# Substitutions in a minibinder against type 2 mannose-6-phosphate isomerase

Target, mannose-6-phosphate isomerase, type 2: MERGERPWGTYTVLEENKNYKIKRIEVNPGQRLSLQMHHHRSEHWIVVSGTARVTCGDRERIININESTFIPIGTNHRLENPGVIPLTIIEVQSGEYLGEDDIVRFQDDYNRAGNEEETLP

Starting minibinder, 64 residues: SNGKLTEAEKQRLRELFEEAKKQGMTRLQLLAVLLNMPEFTGIFADEKLSEAFVKFVRELFEAQ

Computed backbone of the complex, before any changes:
């Protein structure tokens, strides 16, 4: 299975098909992914360990273990770990195009905009 | 963990698979249900168990 390391943590692709992809995402304490948007996919996020601070559009909320949220296509979103233990979520991507180059970053703690990692989580 | 599902977990998944098959569910539909069941939260908190889980579900569908 595909596994990646990133400044904020790790991801593992558990399942991949033409129109869906399931990832396990682990976020180190205090870290967050870039604020991002996708043109061609939606996402469901399910918290399986830790606590998530989720930005979706103009809203921010805390979701806890066994809670989930839906990220509509074309919506700015960000996953953050405000806690002191690792955050783990399952991300289910659905859409007509699930390429990793379908990512637009707006706020990136690691300044990855404009390099070859720009298209990666 | 040792990254392997227990026999009890495998049997539970076979039972859920058989019910899903009767309802005509796809693998994605079953996985979506399983991801929302609290009894499997501990599996998805573990990287190796998560991989074994998805692999086992895939194998159940392929064996038809």
């Amino acid at each position: 299975m595909e596994r990646g390391e990133r400044p904020w943590g790790t991801y593992t692709v558990l399942e991949e098909n033409k129109n869906y992809k399931i990832k396990r995402i682990e976020v180190n304490p205090g870290q967050r992914l870039s604020l991002q948007m996708h043109h061609h996919r939606s996402e469901h996020w399910i918290v399986v360990s830790g606590t998530a601070r989720v930005t979706c559009g103009d809203r921010e909320r805390i979701i806890n273990i066994n809670e989930s949220t839906f990220i509509p296509i074309g919506t700015n979103h960000r996953l953050e770990n405000p806690g002191v233990i690792p955050l783990t979520i399952i991300e289910v991507q659905s859409g007509e195009y699930l390429g990793e180059d379908d990512i637009v970053r707006f706020q990136d703690d690691y300044n990855r905009a404009g390099n070859e990692e720009e298209t990666l989580p | 963990s040792n990254g392997k599902l227990t026999e009890a977990e495998k049997q539970r998944l076979r039972e859920l698979f058989e019910e899903a098959k009767k309802q005509g569910m796809t693998r994605l539909q079953l996985l979506a249900v399983l991801l929302n069941m609290p009894e499997f939260t501990g599996i998805f908190a573990d990287e190796k168990l998560s991989e074994a889980f998805v692999k086992f579900v895939r194998e159940l569908f392929e064996a038809q």

The site lay mostly on the target's β-strands, where nonpolar residues such as L14, V48 and I90 were accompanied by the charged R3, E15 and R24. Helix 2 of the starting binder rested against target Y20 and I90. Helix 3 covered target V48 and formed backbone hydrogen bonds to target R24, the following loop paired with target R3, and helix 4 ran over target M1, T12 and L14. Binder R27 and R58 both formed salt bridges with target E15.

All structures and changes in binding were predicted by computation, and none was checked experimentally. Each trial was built on and compared with the template, the best design up to that point. Below, residues belong to the binder unless assigned to the target.

## Helices 3 and 4 and their connecting loop

Trial 1 combined F to G at position 44 with R to Y at position 58, and predicted affinity was lower. In the template, F44 of helix 3 lay against target V48 and I90, while R58 of helix 4 paired with target E15. The variant could not be placed reliably on the target. Glycine offers no side chain for packing and tyrosine no positive charge, so either substitution could have been responsible.

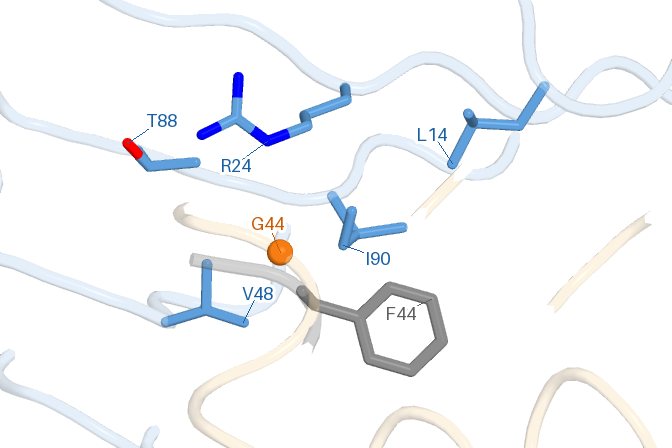
F to G at position 44, overlaid on the template's pose, with the old side chain in gray, the new residue in orange and target L14, R24, V48, T88 and I90 in blue. In every panel, a dashed line is a polar contact in that particular model; a bond that most other predictions lack is treated as absent in the text.

In trial 2, E to L at position 51 and R to H at position 58 lowered predicted affinity. E51, in helix 4, had contacted target M1 and T12, but the new contacts were uncertain. Histidine is shorter than arginine and mostly uncharged at neutral pH, which probably made it a poorer partner for target E15.

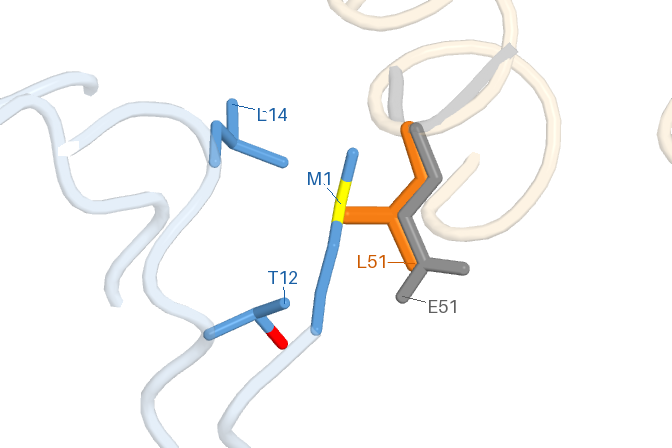
E to L at position 51, superposed on the template's pose beside target M1, T12 and L14.

Trial 3 changed the loop, with D to W at position 46 and E to Y at position 47, and gave lower predicted affinity. D46 had only grazed target R24, whereas E47 had formed a salt bridge with target R3 and a hydrogen bond to target T12. No dependable binding geometry emerged. Bulky aromatic rings may have suited the neighboring target arginines less well than the original acids.

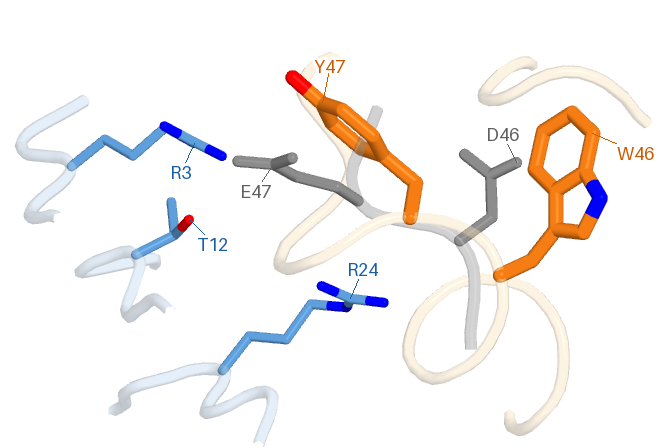
D to W at position 46 and E to Y at position 47, overlaid on the template's pose with target R3, T12 and R24.

With D to P at position 46 and E to L at position 51, trial 4 also had lower predicted affinity. Its placement on the target was unresolved. Since D46 had made so little contact, one possible cause was that proline restricted the loop carrying E47, although a cost from L51 could not be excluded.

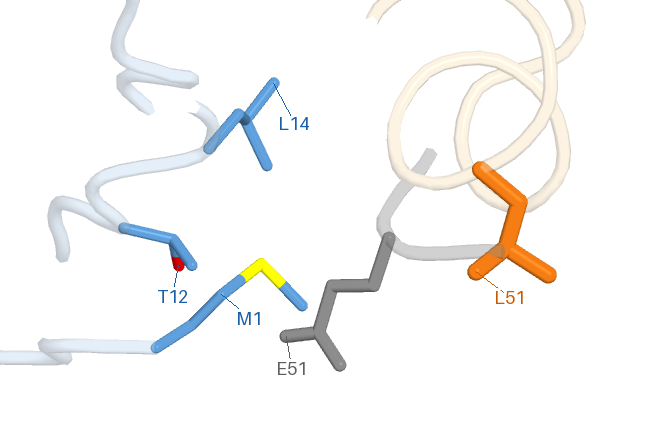
E to L at position 51, with target M1, T12 and L14.

## The packing faces of the helices

Trial 5 introduced L to I at position 28 and V to A at position 54, and predicted affinity fell. L28 of helix 2 had leaned on target Y20, and V54 of helix 4 on target L14 and E15. The modelled complex was too uncertain to interpret. Isoleucine branches closer to the backbone than leucine and alanine is smaller than valine, so either contact may have loosened.

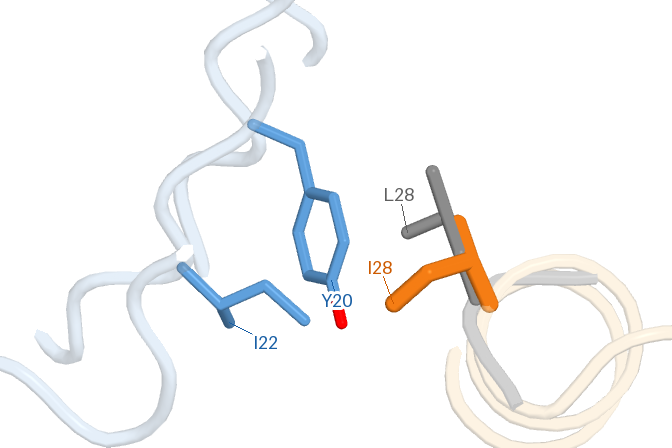
L to I at position 28, laid over the template's pose near target Y20 and I22.

Trial 6 introduced L to F at position 35 and E to P at position 51, and predicted affinity was much higher. In helix 2, L35 had reached only target I90, whereas F35 spanned target I22, I90 and V92. P51 kept the contact with target M1 and exchanged target T12 for L14, while E47 lost its hydrogen bond to target T12. Both substitutions plausibly improved the coverage of nonpolar surface, but their contributions were not separated. This variant became the template.

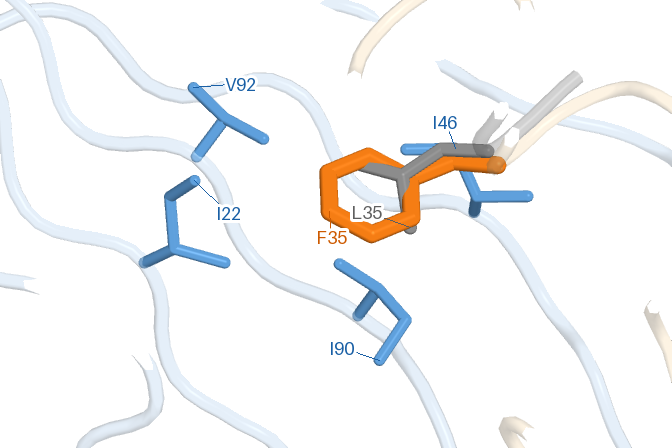
L to F at position 35, among target I22, I46, I90 and V92.

In trial 7, L to F at position 31 and P to I at position 51 raised predicted affinity. L31 of helix 2 had scarcely reached target E15 and I22, and the larger ring settled against both. I51 touched target M1 and T12 in place of M1 and L14. The variant also gained a hydrogen bond from E47 to target T12 and a salt bridge from R58 to target E15. Fuller packing, these polar contacts or both may have helped, and the two substitutions were carried forward.

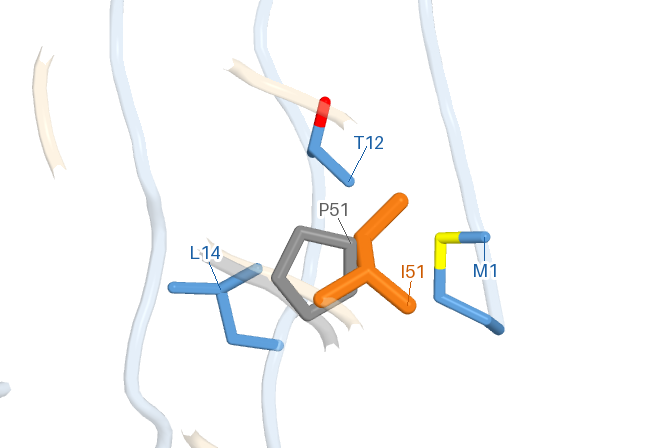
P to I at position 51, beside target M1, T12 and L14.

Trial 8 paired F to L at position 35 with P to T at position 38, leaving predicted affinity about the same. L35 retained only target I90, N36 lost contact with target I46, and T38 in helix 3 met target N66 as proline had. The reduced packing did not explain the neutral result, which cautioned against crediting F35 alone for trial 6. The template was retained.

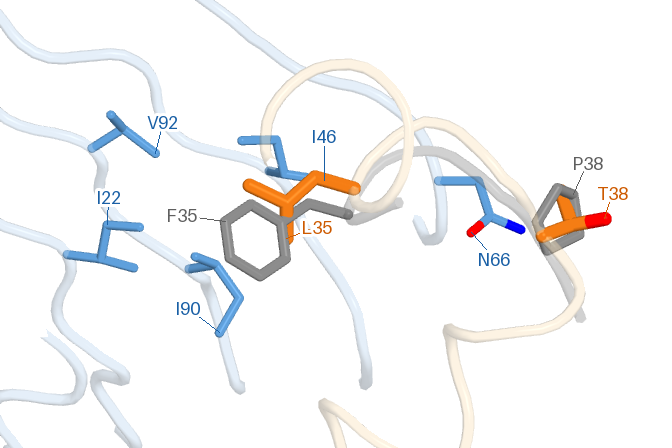
F to L at position 35 and P to T at position 38, with target I22, I46, N66, I90 and V92.

## The charged contacts and their neighbors

After N to Y at position 36 and R to Y at position 58 in trial 9, predicted affinity was much lower. N36 of helix 2 had lain against target I46, and R58 had paired with target E15. No reliable arrangement was obtained for the variant. Tyrosine at position 58 could not preserve the salt bridge, and a ring at position 36 may have added crowding.

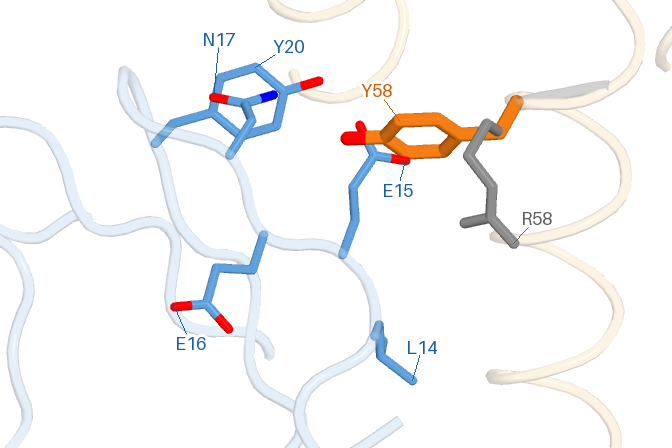
R to Y at position 58, superposed on the template's pose with target L14, E15, E16, N17 and Y20.

Trial 10, D to P at position 46 with R to E at position 58, sharply lowered predicted affinity. The binder's orientation was uncertain, but the charge reversal would have set an acid opposite target E15. Repulsion was therefore a reasonable explanation, possibly compounded by proline in the loop near target R24.

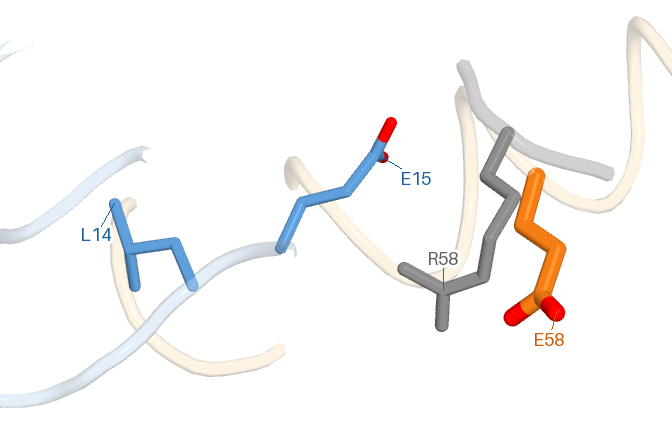
R to E at position 58, overlaid on the template's pose next to target L14 and E15.

Trial 11 made four substitutions: R to K at position 27, Q to E at position 29, F to L at position 44 and I to E at position 51. Predicted affinity was lower. In helix 2, K27 kept the salt bridge with target E15 but lacked arginine's hydrogen bond to target Y20, and position 29 made no persistent contact in either form. L44 preserved the contacts of F44, and A45 gained target V48. E51 met target M1 and L14 and formed a salt bridge with target R3. These gains were perhaps outweighed by the losses, which also included the contacts of N36, E47 and S50 with target I46, T12 and L14, respectively.

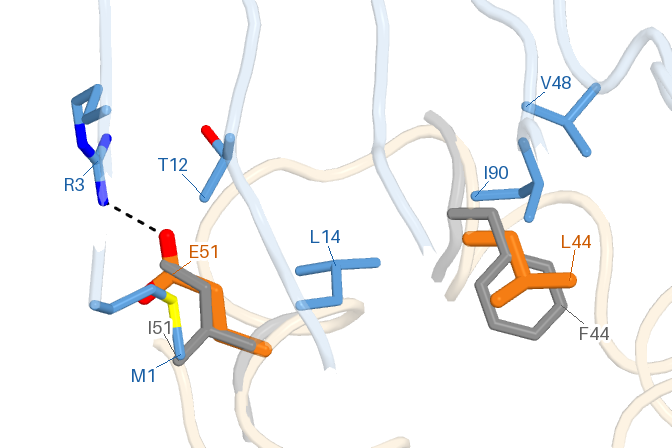
F to L at position 44 and I to E at position 51, with target M1, R3, T12, L14, V48 and I90.

Trial 12 combined D to N at position 46, E to Q at position 47, S to D at position 50 and I to Y at position 51, and gave much lower predicted affinity. Its contacts could not be assigned with confidence. Neutral Q47 could not reproduce the salt bridge with target R3, and D50 put a charge where serine in helix 4 had touched nonpolar target L14. Either might have contributed, as might the bulk of Y51.

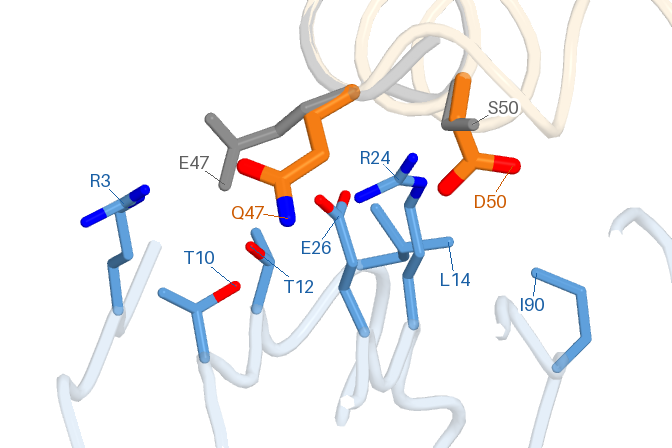
E to Q at position 47 and S to D at position 50, laid over the template's pose with target R3, T10, T12, L14, R24, E26 and I90.

## Helix contacts across the target's strands

In trial 13, P to H at position 38 and V to Y at position 54 made predicted affinity much lower. H38 hydrogen-bonded to target N66, which proline had simply rested against. Whereas V54 had touched only target L14, Y54 reached target M1, L14 and E15, with hydrogen bonds to E15 and the L14 backbone, and K55 also met target M1. However, F31 lost its packing against target E15 and I22, and R27 its hydrogen bond to target Y20. The added contacts may thus have come at the cost of seating helix 2.

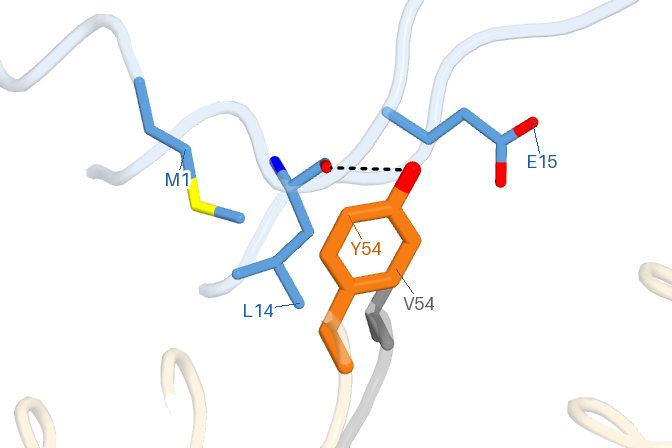
V to Y at position 54, beside target M1, L14 and E15.

Trial 14 made four substitutions: A to L at position 32, F to L at position 44, S to A at position 50 and I to P at position 51. Predicted affinity was higher. A32 in helix 2 had made no lasting contact, while leucine extended to target H44 and V92. L44 maintained the packing against target V48 and I90 and the backbone hydrogen bond to target R24, and A45 gained target V48. A50 only brushed target L14 and R24, P51 shifted from target T12 to L14, and E47 lost its packing against target R3 and its hydrogen bond to target T12. The reach of L32 was a plausible source of the gain but was not tested alone. All four substitutions entered the template.

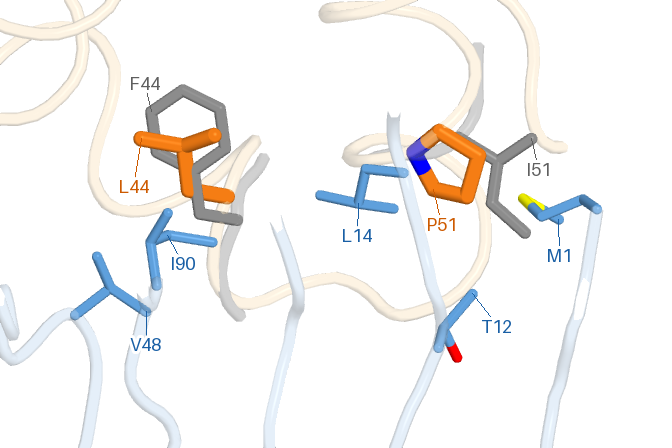
F to L at position 44 and I to P at position 51, with target M1, T12, L14, V48 and I90.

With F to L at position 31 and F to G at position 35, trial 15 had much lower predicted affinity. The two rings had together covered target E15, I22, I46, I90 and V92. Their replacements made only glancing contacts, and T41 lost its hydrogen bond to target N66. The nonpolar patch was probably left underfilled, and glycine may also have destabilized helix 2.

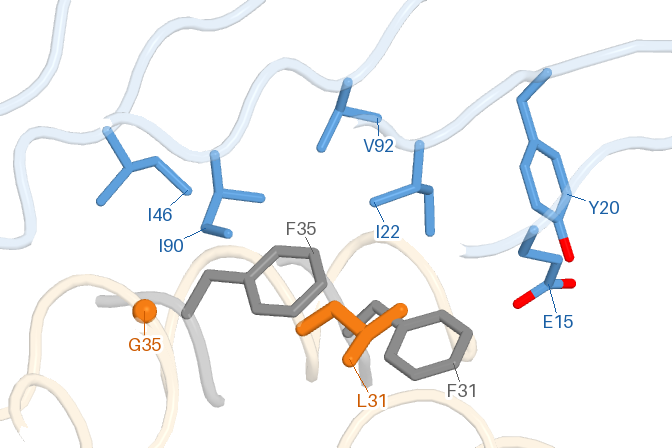
F to L at position 31 and F to G at position 35, with target E15, Y20, I22, I46, I90 and V92.

Trial 16, R to K at position 27 with P to I at position 51, left predicted affinity essentially unchanged. K27 held the salt bridge with target E15 without the hydrogen bond to target Y20. I51 traded target L14 for T12, E47 recovered the contacts lost in trial 14, and R58 hydrogen-bonded to the backbone of target L14. The changes were either minor or mutually offsetting, and neither substitution was kept.

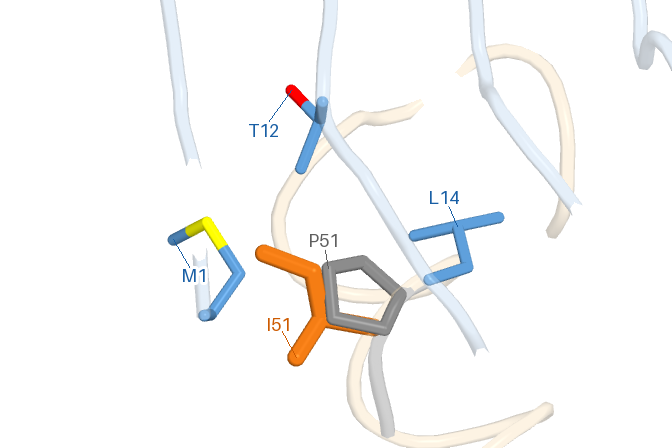
P to I at position 51, near target M1, T12 and L14.

In trial 17, R to N at position 27 and A to E at position 45 lowered predicted affinity greatly. No well-defined complex was modelled. Short, neutral asparagine could not replace the salt bridge with target E15. A45 of helix 3 had sat against target V48 with its backbone bonded to target R24, a setting that may have left little room for a larger, charged side chain.

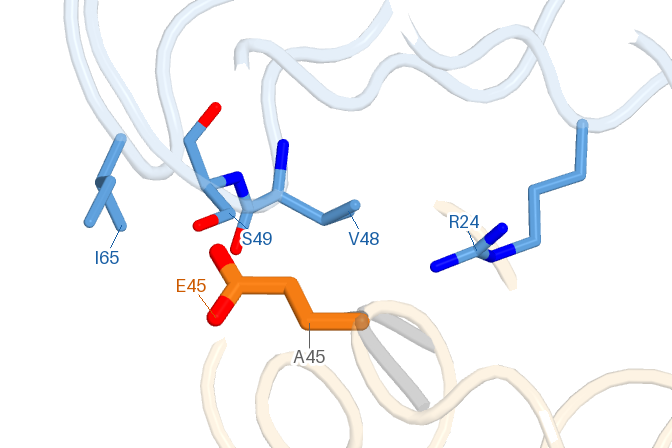
A to E at position 45, superposed on the template's pose with target R24, V48, S49 and I65.

Trial 18 paired R to V at position 27 with F to K at position 35, and predicted affinity was much lower. The binding geometry again remained uncertain. Valine could supply neither of arginine's polar contacts with target E15 and Y20, and lysine would have brought a charge onto the nonpolar patch beneath F35, where burial was likely to be costly.

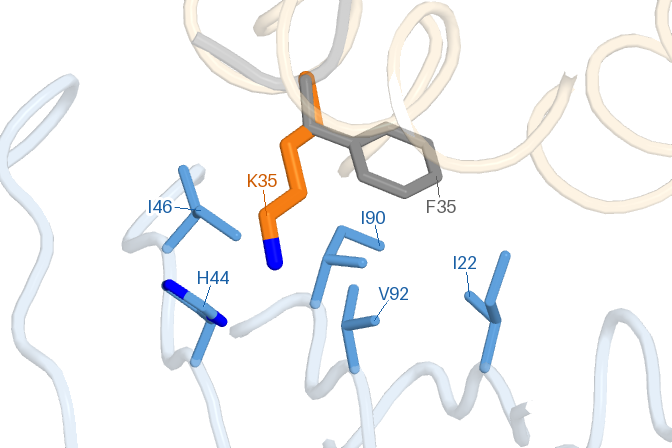
F to K at position 35, overlaid on the template's pose among target I22, H44, I46, I90 and V92.

## The interface as a whole

The best design overall came from trial 14: SNGKLTEAEKQRLRELFEEAKKQGMTRLQLFLVLFNMPEFTGILADEKLAPAFVKFVRELFEAQ

It differed from the start by F31, L32, F35, L44, A50 and P51. Its predicted affinity was much higher than that of the starting design, and its interface was modelled with confidence.

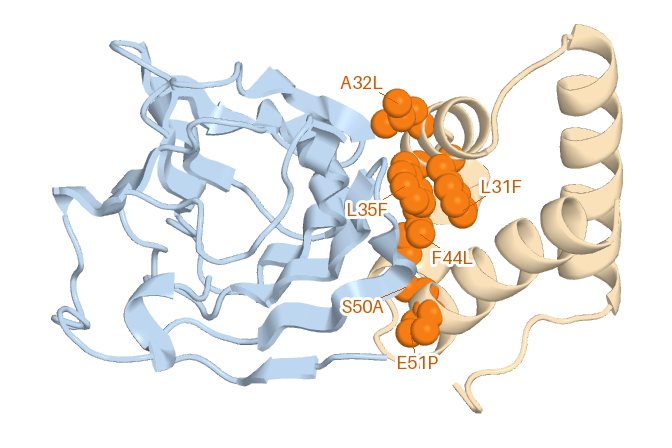
The whole final complex, with the target in pale blue, the binder in pale orange and side chains that differ from the start as orange spheres.

Because every trial changed several residues, the preferences at individual positions remained inferences. The predictions favored a broad hydrophobic face on helix 2, with L28 against target Y20 and with F31, L32 and F35 covering target I22, H44, I46, I90 and V92. Leucine was tolerated at position 35 in one variant. On helix 3, leucine or phenylalanine at position 44 and alanine at position 45 suited the surface around target V48 while their backbones engaged target R24. N36 and T41 added hydrogen bonds to target S68 and N66. On helix 4, proline or isoleucine at position 51 and valine at position 54 suited the region of target M1 and L14.

Around this packing, the predictions favored complementary charges: arginine or lysine at position 27 and arginine at position 58 for target E15, and glutamate at position 47 for target R3. They disfavored variants that removed or reversed those charges, placed glycine at position 35 or 44, or introduced a charge at position 35, 45 or 50. They also argued against a bulky residue at position 54, where extra contacts coincided with the loss of packing by helix 2.